The starting design is an antibody Fv modelled against a type II toxin-antitoxin system toxin of the RelE/ParE family, where it sits across a largely helical surface. All structures and binding effects described here are computed predictions, and none has been measured.

Target sequence: MLPIHIQVKAKDDLKKILMHSVEEWGLERAERYYDDLTAGIASIADNPQIGFARDDIKAGYRQLAVEKHAVFYRVTKSKIHIIRILHERMLKSGHL

Starting design: VH: QVQLQESGPGLVKPSETLSLTCTVSGSSFDDYSVHWVRQPPGKGLEGLGVILEGDFTLYNSALMSRVTISKDNSKSQVSLKMSSLTAADTAVYYCARRERYVTPGVWGQGTTVTVSS VL: DIQMTQSPSSLSASLGDRVTISCSASQGISSDVNWYQQKPDGTVKLLIYYNSNLASGVPSRFSGSGSGTDYTLTISSLQPEDIATYYCQQDYKYGYTFGGGTKLEIK

The two are predicted to dock like this:
Amino acid sequence: MLPIHIQVKAKDDLKKILMHSVEEWGLERAERYYDDLTAGIASIADNPQIGFARDDIKAGYRQLAVEKHAVFYRVTKSKIHIIRILHERMLKSGHL
Amino acid sequence: QVQLQESGPGLVKPSETLSLTCTVSGSSFDDYSVHWVRQPPGKGLEGLGVILEGDFTLYNSALMSRVTISKDNSKSQVSLKMSSLTAADTAVYYCARRERYVTPGVWGQGTTVTVSS
Amino acid sequence: DIQMTQSPSSLSASLGDRVTISCSASQGISSDVNWYQQKPDGTVKLLIYYNSNLASGVPSRFSGSGSGTDYTLTISSLQPEDIATYYCQQDYKYGYTFGGGTKLEIK
């Protein structure tokens, strides 16, 4: 029910993911992955509390694994804000 | 429903630059990739290139030195520019939104371009 | 670039026949092949995407198969409206290339 808002930095994350995926896998697989990733992000609206609480990073943050990426988001009264979308390997390096 | 419409000049002189526009209507804007394809008279289909989300483009290598595809999301338009035209560039030019498993593909009606002195 | 070699270039068949059209890629394309129909009036329609997926509104008599470099489009029972030219197209990498086309006529 709540609308999804993808913040500018998360939009940039998505563009980079698509670019790297085309280089690695070719067009069809890359666009398939991109579509699966964006559909998984959109599905947060169905259950906004599905991700793990990550108040250790910042109060109200949640993290959800979607495909091979970690989606960082927060839920407000009016919206779900997608903050970052990082490859699961980048979680070990602290790119938030 | 999604519709694509090509527009541009019907007649162009050799050595000039062709400029075509594809206007996309009736879609959600979240995600579209657009191909340009042409068909010379009596010949088969020839892909020119594709533009994906953002500025990411892939071109037919035989034509890539002469072809530029760009996107203006605020106008829902995709442009094709082709320089150094010759009579061999006479064709029907199509824009098409690429089929994805979540979004059906759509072809425009095509626009005829004649390159003649 | 990946070259797509399509055969035959033309084909004549009777109504109800099973028709196959072949497409060979110059390298492996991981099933990233599409098949298009172009009617005599010039109208182009996608039939099959990603090797074997039937596009929306396409009759089930059309099917695609293959792997690696070799792919086929099959029409299980030829109908009058299937008079067209058929094209394969790789959508894997390197420039978005088409086969030379197969013109299908009915005897």
């Amino acid at each position: 029910m709540l609308p999804i808002h993808i913040q500018v930095k998360a939009k940039d994350d998505l563009k980079k993911i698509l670019m790297h995926s085309v280089e690695e896998w070719g067009l069809e697989r890359a666009e398939r992955y991109y579509d699966d990733l964006t559909a998984g992000i959109a599905s947060i609206a169905d259950n906004p509390q599905i991700g793990f609480a990550r108040d250790d990073i910042k109060a109200g943050y949640r993290q959800l694994a979607v495909e091979k990426h970690a989606v960082f988001y927060r839920v407000t009264k009016s919206k779900i804000h997608i903050i970052r979308i990082l490859h699961e390997r980048m979680l070990k390096s602290g790119h938030l | 429903q999604v519709q694509l419409q090509e527009s541009g000049p019907g007649l162009v002189k050799p050595s000039e630059t062709l400029s075509l526009t594809c206007t996309v209507s009736g879609s959600s804007f979240d995600d579209y990739s657009v191909h340009w394809v042409r068909q010379p008279p009596g010949k088969g289909l020839e892909g020119l290139g594709v533009i994906l989300e953002g500025d990411f483009t892939l071109y037919n290598s035989a034509l890539m030195s002469r072809v530029t595809i760009s996107k203006d999301n605020s106008k829902s338009q995709v442009s094709l520019k082709m320089s150094s035209l010759t009579a061999a560039d006479t064709a029907v030019y199509y824009c098409a939104r690429r089929e994805r498993y979540v979004t059906p593909g759509v072809w425009g009606q095509g626009t005829t371009v004649t390159v003649s002195s | 670039d990946i070259q797509m070699t399509q055969s035959p270039s033309s084909l004549s068949a009777s109504l109800g026949d099973r028709v196959t059209i072949s497409c060979s890629a110059s390298q492996g394309i991981s099933s990233d092949v599409n098949w298009y129909q172009q009617k005599p009036d010039g109208t182009v329609k996608l039939l099959i995407y990603y090797n074997s997926n039937l596009a929306s509104g396409v009759p089930s008599r059309f099917s695609g198969s293959g792997s690696g470099t070799d792919y086929t489009l099959t029409i299980s029972s030829l109908q009058p409206e299937d008079i067209a030219t058929y094209y394969c197209q790789q959508d894997y990498k390197y420039g978005y290339t088409f086969g030379g086309g197969t013109k299908l006529e009915i005897k």

Binder residues carry the prefix H: for the heavy chain or L: for the light chain, and target residues have no prefix. Numbering runs sequentially along each chain.

In CDR-H3, H:R98 forms salt bridges with E28 and E31, H:R100 pairs with E31 and D35, and H:Y101 hydrogen bonds to D36. H:L52, H:F56 and H:L58 of CDR-H2 cover a hydrophobic patch made of L18, M19, V22 and L27. The light chain lies over G26, L27 and E28. Each variant is compared with its parent, the best design up to that point.

The first variant is H:F56Y/L:Y50F. In the parent, H:F56 rests on M19 and V22, and L:Y50 of CDR-L2 lies against E28. The variant ranks about level with the parent and is not kept. H:Y56 finds no stable contact and L:F50 only grazes R29, while the salt bridge to D35 passes from H:R100 to H:R98. Such rearrangements may offset the lost packing.

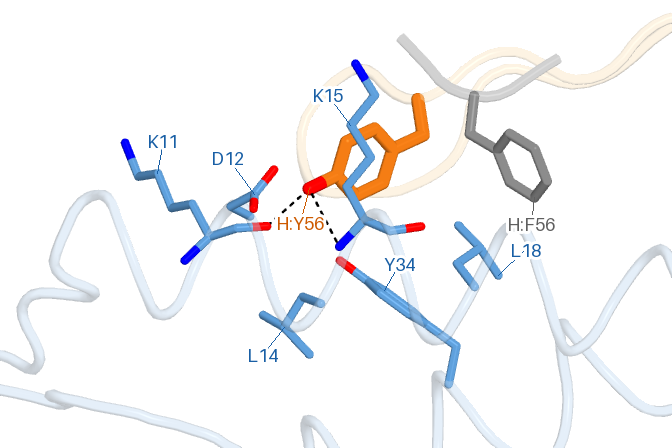
H:F56Y near K15, L18 and Y34, with the parent laid onto the new pose; the old side chain is gray, the new one orange and target residues blue. In every panel, a dashed line is a polar contact in that particular model; only those that persist from model to model count as bonds in the text.

H:E53R/H:F56V/L:Y94K replaces the same phenylalanine, along with a CDR-H2 glutamate that brushes L18 and Y34 and a CDR-L3 tyrosine with no lasting contact. It scores above the parent and takes its place. H:R53 bridges to E31 and D35 and leans on Y34, H:V56 fits against K15, L18 and M19, and L:K94 just reaches E23. Reversing the charge beside an acidic surface plausibly helps, although the three effects cannot be separated.

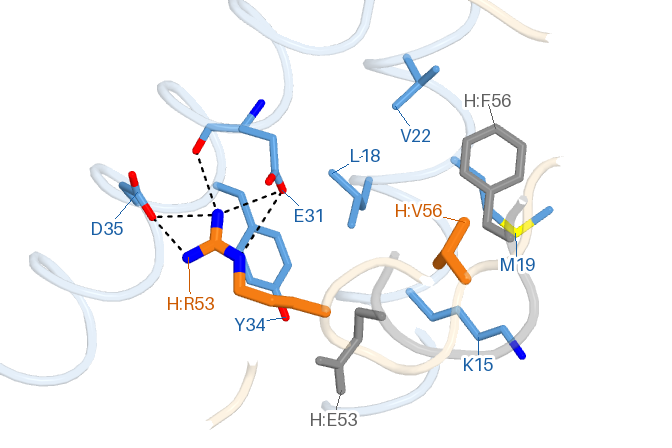
H:E53R and H:F56V with K15, L18, M19, E31, Y34 and D35.

H:S33 of CDR-H1 hydrogen bonds to E31, and L:Y50 still lies against E28. Mutating both, as H:S33R/L:Y50N, leaves the ranking essentially unchanged, so the parent stays. H:R33 contacts L27 and pairs with E28 and E31, but H:R98 loses its bridge to E31 and L:N50 hardly meets E28. The two arginines may compete for the same carboxylates.

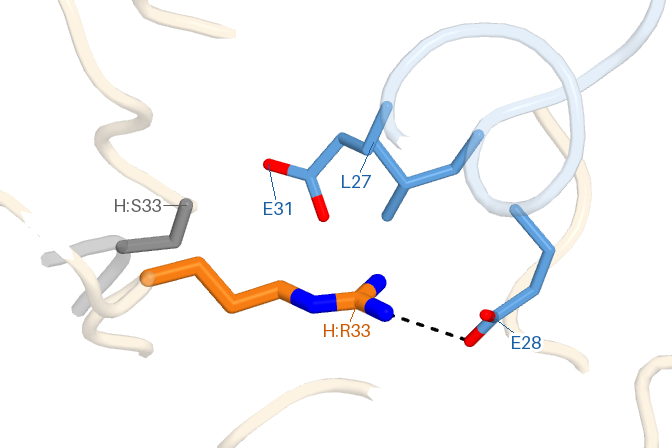
H:S33R beside L27, E28 and E31.

L:Y96F removes the hydroxyl from a CDR-L3 tyrosine that has no consistent contact with the target. The variant scores about the same and is set aside. L:F96 settles against L27 and H:L58 gains V22, but this extra hydrophobic contact appears to add little.

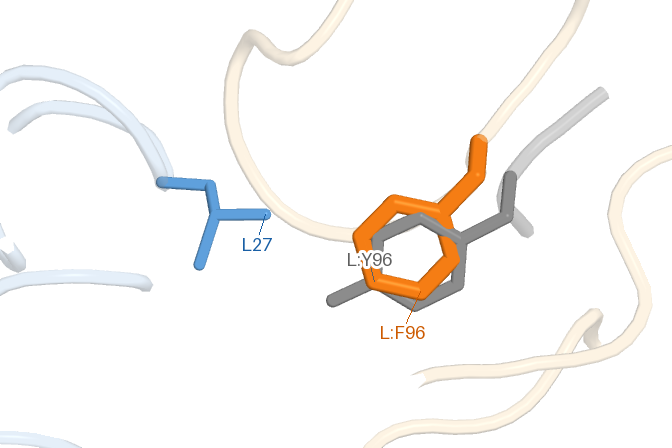
L:Y96F next to L27.

L:Y92I alters a CDR-L3 residue that lies on W25 and G26 and shares a backbone hydrogen bond with L27. It ranks neither better nor worse, and the tyrosine is retained. L:I92 only skims V22, while L:D91 gains packing against L27. The tyrosine's contacts therefore seem replaceable.

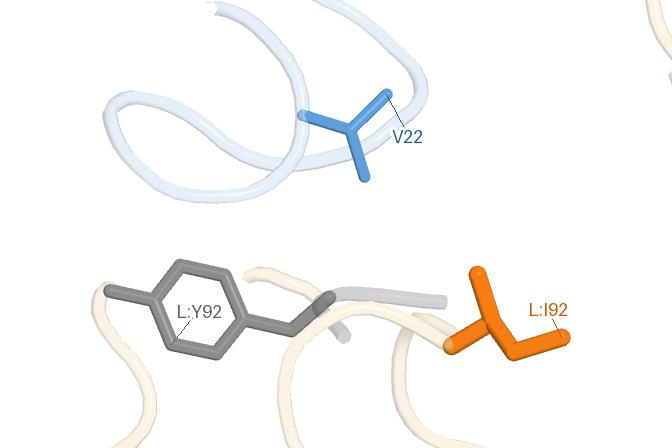
L:Y92I near V22, with the parent laid onto the new pose.

H:R98G removes the CDR-H3 side chain that bridges to E28 and E31. This variant ranks worse and is dropped. It has no reliable modelled pose, so its contacts cannot be read. Either the lost charge or the flexibility of glycine could be responsible.

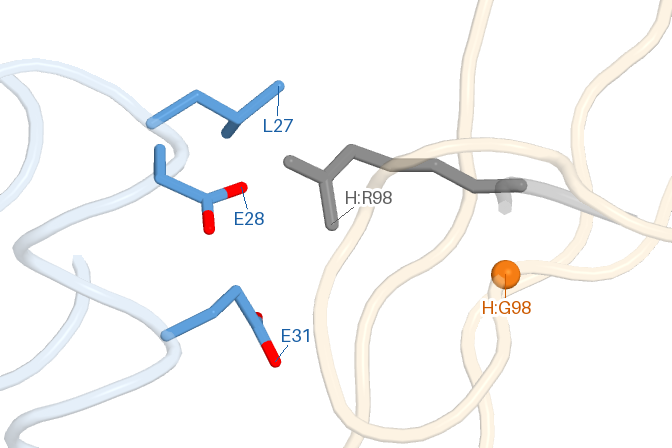
H:R98G with L27, E28 and E31.

H:R98A takes away the same salt-bridging side chain but leaves a methyl group. It too scores below the parent, and its placement is again uncertain. Because alanine lacks glycine's unusual flexibility, the missing arginine is the likelier cause in both cases. H:R98 stays.

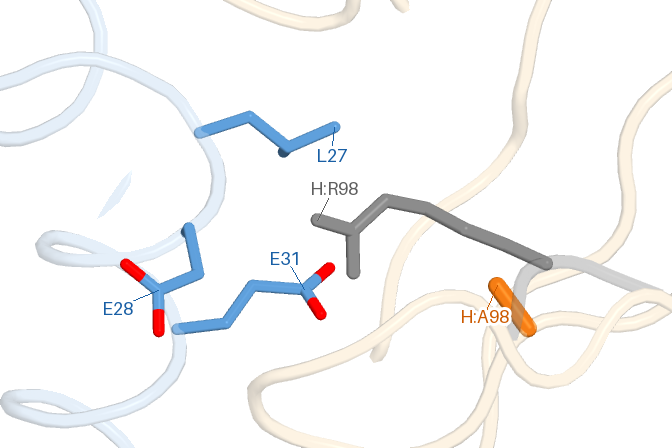
H:R98A with L27, E28 and E31.

In CDR-H2, H:L52A shortens a leucine that nestles against L18 and L27. The result ranks worse and is discarded. Alanine makes only glancing contact with L18 and E31, and both the H:R100 bridge to E31 and the L:Y92 backbone bond to L27 disappear. The leucine's bulk probably helps seat the surrounding loops as well as covering the hydrophobic patch.

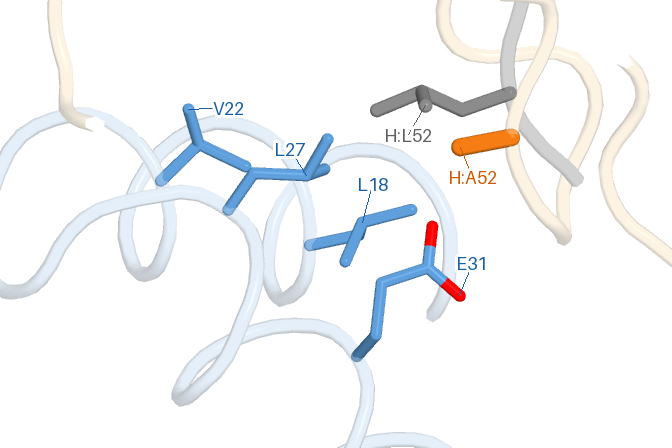
H:L52A among L18, V22, L27 and E31.

H:V56Y puts an aromatic ring where valine meets K15, L18 and M19. It scores on a par with the parent, which is kept. The tyrosine lies along L14, K15, L18 and Y34 and hydrogen bonds to the K11 backbone, while H:R53 and H:R100 both lose their bridges to E31. The gains and losses may cancel.

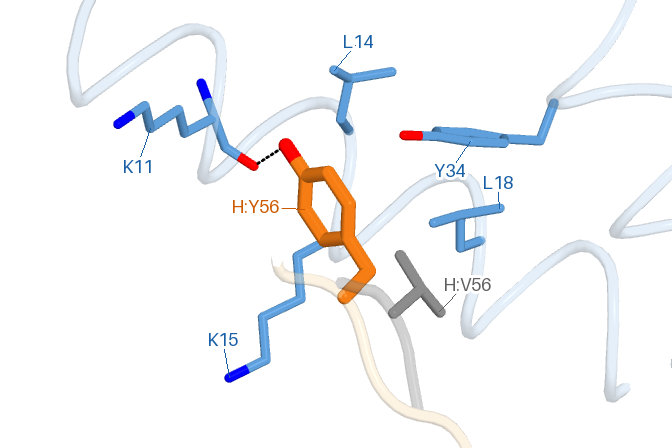
H:V56Y with K11, L14, K15, L18 and Y34, the parent laid onto the new pose.

H:R53Q/L:D32F neutralizes two charges. H:R53 pairs with E31 and D35 and contacts Y34, while L:D32 of CDR-L1 bonds to the backbone of E28, close to that residue's negative charge. The pair ranks worse and is not adopted. No dependable pose emerges. Losing the arginine's salt bridges is a plausible cost, but this variant does not isolate it.

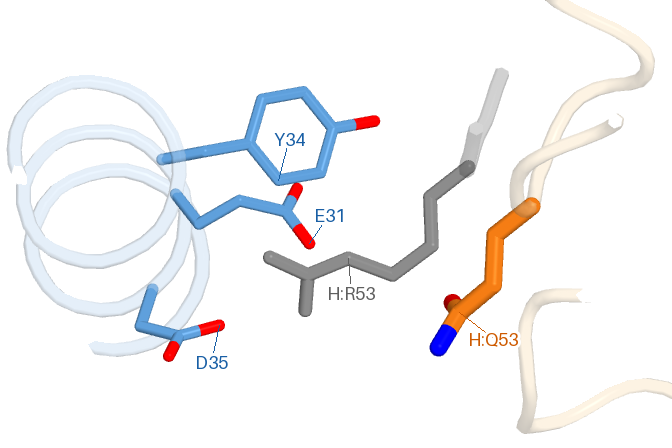
H:R53Q near E31, Y34 and D35, with the variant laid onto the parent's pose.

L:D91T/L:K93G changes CDR-L3, where L:D91 lightly touches L27 and E28, and L:K93 contacts E23 and G26 and bonds to the E23 backbone. Scoring above the parent, it becomes the new one. L:T91 packs against E28, L:G93 takes over the backbone bond to L27 from L:Y92, and H:R100 and H:Y101 gain contacts with D35. Removing an acid near E28 may ease repulsion, and glycine may let the loop fit more closely, though neither mutation is tested alone.

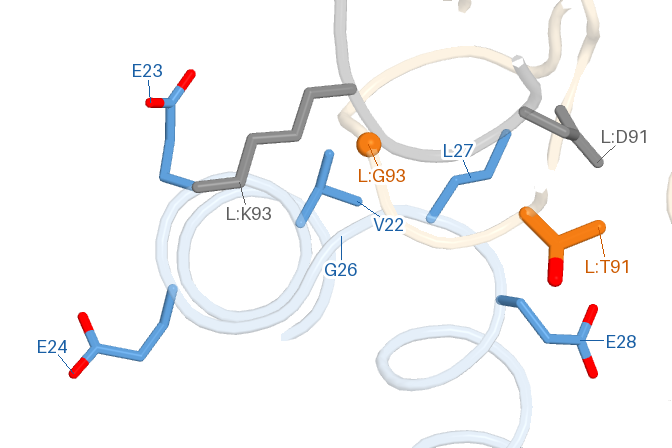
L:D91T and L:K93G with E23, G26, L27 and E28.

H:S33L/H:R98K/L:D32E changes three polar contacts. At this stage H:S33 bonds to E31, H:R98 bridges to E28, E31 and D35, and L:D32 pairs with R29. The variant ranks far worse and is rejected. It cannot be placed on the target with confidence. Since every charge is preserved, side-chain shape and hydrogen-bond geometry probably matter at one or more of these sites.

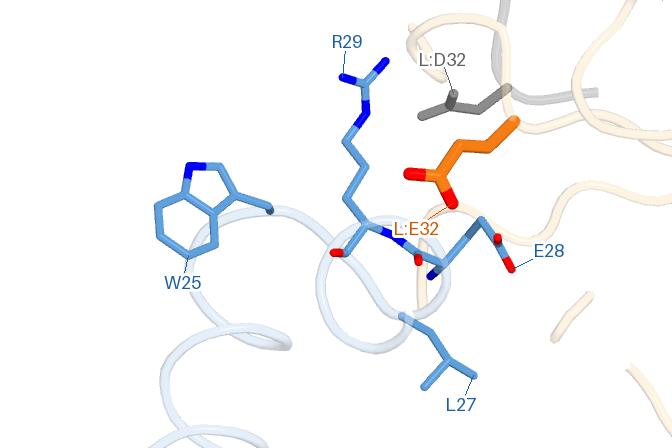
L:D32E near W25, L27, E28 and R29, with the variant laid onto the parent's pose.

H:G54E adds an acidic side chain to CDR-H2, at a glycine in faint contact with K15 and Y34. It scores far above the parent and is carried forward. H:E54 forms a salt bridge with K11, hydrogen bonds to Y34 and packs against L14, K15 and Y34. It appears to fill unused space with a charge suited to this basic end of the site.

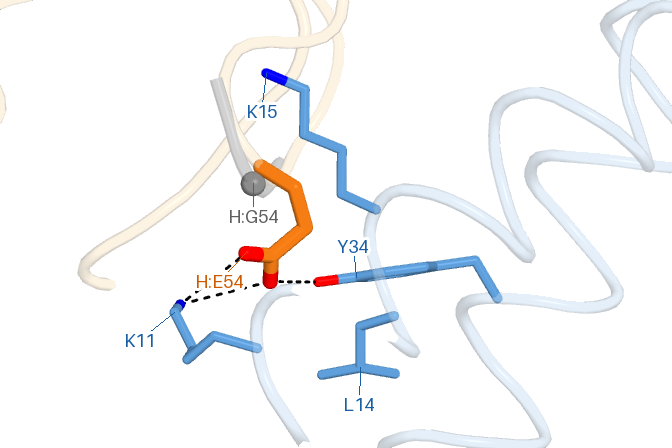
H:G54E with K11, L14, K15 and Y34.

L:D32F now appears alone, replacing an aspartate that hydrogen bonds to the backbones of L27 and E28. The variant ranks better and becomes the parent. The ring lies against E28 and R29, and L:Y92 also gains R29. Packing on the aliphatic parts of these side chains, without an acid near E28, seems to outweigh the lost bonds. This points to H:R53Q as the liability in the earlier pair, although the background has since changed.

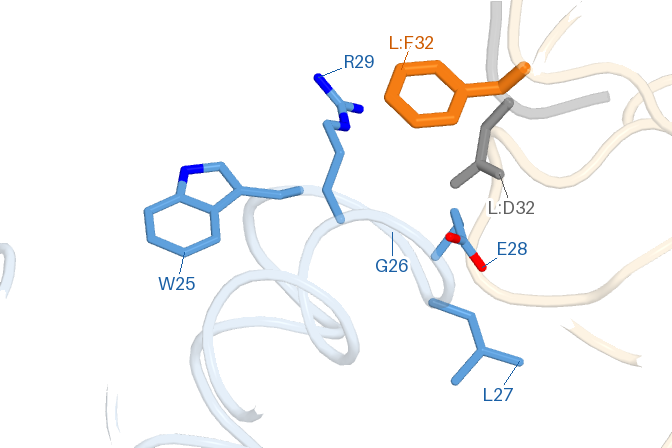
L:D32F beside L27, E28 and R29.

In CDR-H3, H:T103I replaces a threonine at the fringe of E28 and E31. The ranking holds steady and the mutation is not kept. Isoleucine makes no persistent contact, and gains elsewhere, such as H:V50 against L27, bring no evident benefit.

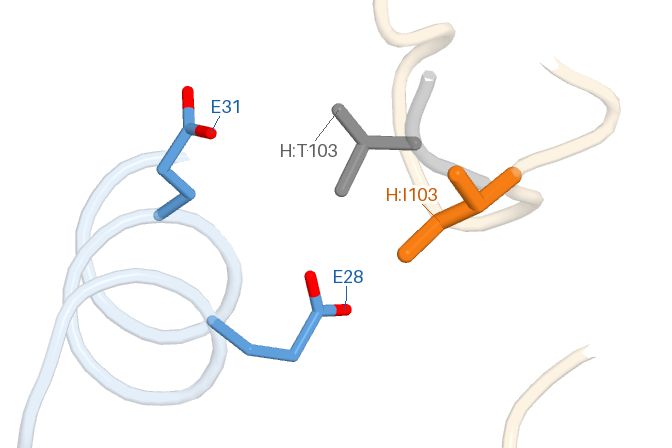
H:T103I near E28 and E31.

H:Y32N changes a CDR-H1 tyrosine that does not regularly touch the target. Variant and parent score alike, so the parent stands. Asparagine is equally uninvolved, which suggests a peripheral position, although H:R100 picks up a hydrogen bond to T38.

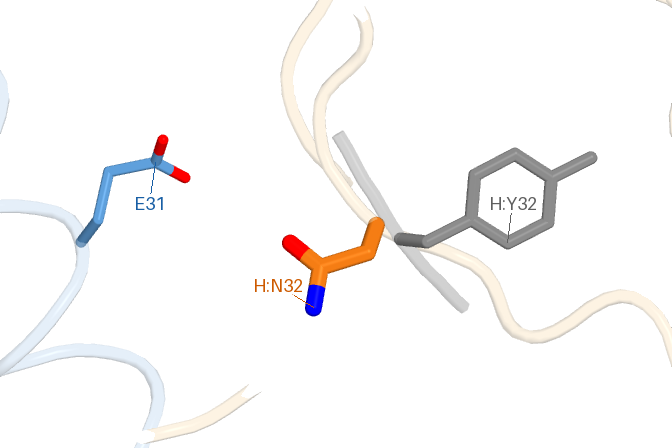
H:Y32N shown with E31.

H:R53K/L:F32L/L:Y92R acts on both chains. H:R53 engages E31, Y34 and D35, L:F32 covers E28 and R29, and L:Y92 rests on R29. The combination scores far below the parent and is dropped. H:K53 keeps Y34 and D35 but loses E31, L:L32 makes only marginal contact, and L:R92 bonds to the backbones of E23 and E24. H:R98 also loses its bridge to E28. Thinner packing and fewer salt bridges may share the blame.

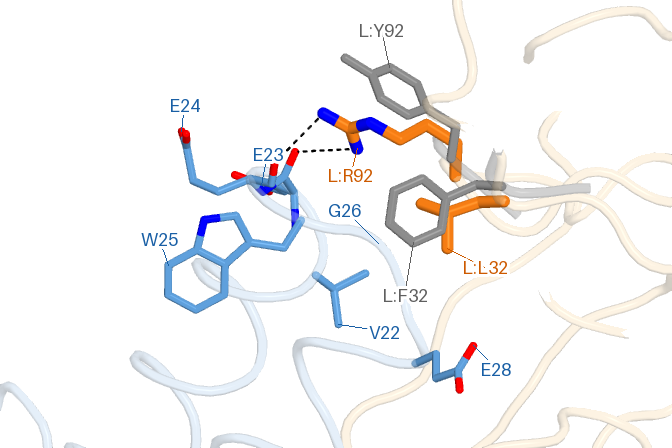
L:F32L and L:Y92R with E23, E24, W25, G26 and E28, the parent laid onto the new pose.

H:V34T introduces a hydroxyl at a CDR-H1 position with no stable target contact. It ranks level with the parent and is not retained. Threonine also stays clear of the target, and its similar shape probably disturbs little. H:R100 again gains a bond to T38 without apparent advantage.

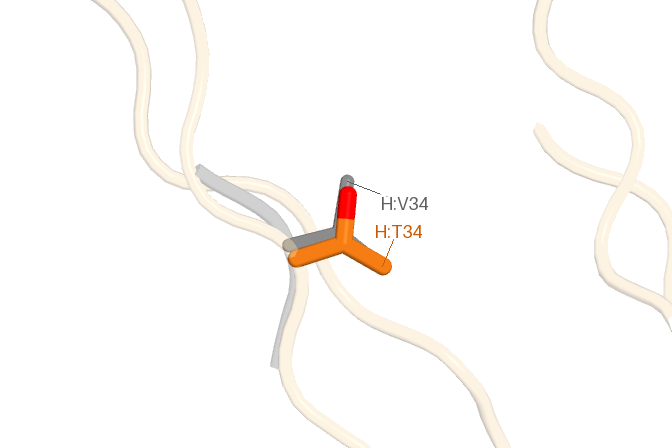
H:V34T, with no target residue close enough to be drawn.

The best design overall carries H:E53R/H:G54E/H:F56V and L:D32F/L:D91T/L:K93G/L:Y94K. It ranks far better than the starting design, and its interface is predicted with confidence.

Final design: VH: QVQLQESGPGLVKPSETLSLTCTVSGSSFDDYSVHWVRQPPGKGLEGLGVILREDVTLYNSALMSRVTISKDNSKSQVSLKMSSLTAADTAVYYCARRERYVTPGVWGQGTTVTVSS VL: DIQMTQSPSSLSASLGDRVTISCSASQGISSFVNWYQQKPDGTVKLLIYYNSNLASGVPSRFSGSGSGTDYTLTISSLQPEDIATYYCQQTYGKGYTFGGGTKLEIK

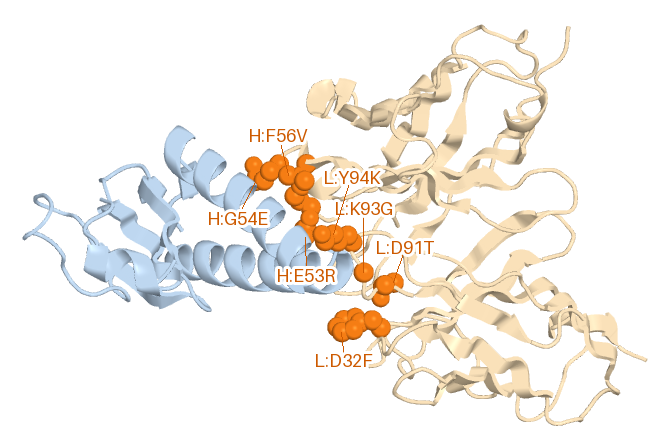
The final complex, with the target pale blue, the binder pale orange and the side chains that differ from the start as orange spheres.

The predictions favor a binder that matches this target's charges locally. The acidic stretch of E28, E31 and D35 calls for arginine at H:98 and probably at H:53, supported by H:S33, H:R100 and H:Y101. The basic end near K11 and K15 instead favors glutamate at H:54, the clearest gain in predicted binding from a single mutation. The hydrophobic patch prefers leucine to alanine at H:52, with H:L58 alongside, while H:56 accepts valine or tyrosine.

On the light chain, the models favor phenylalanine at L:32 over E28 and R29. Neutral threonine at L:91, glycine at L:93 against the L27 backbone and lysine at L:94 beside E23 also fit, though their support comes only from combined mutations. The changes to avoid are truncating H:R98 or H:L52, placing acids near E28, and swapping several core contacts at once, even when charge is conserved. Mutations at H:32, H:34 and H:103, which have little or no contact with the target, leave predicted binding about the same.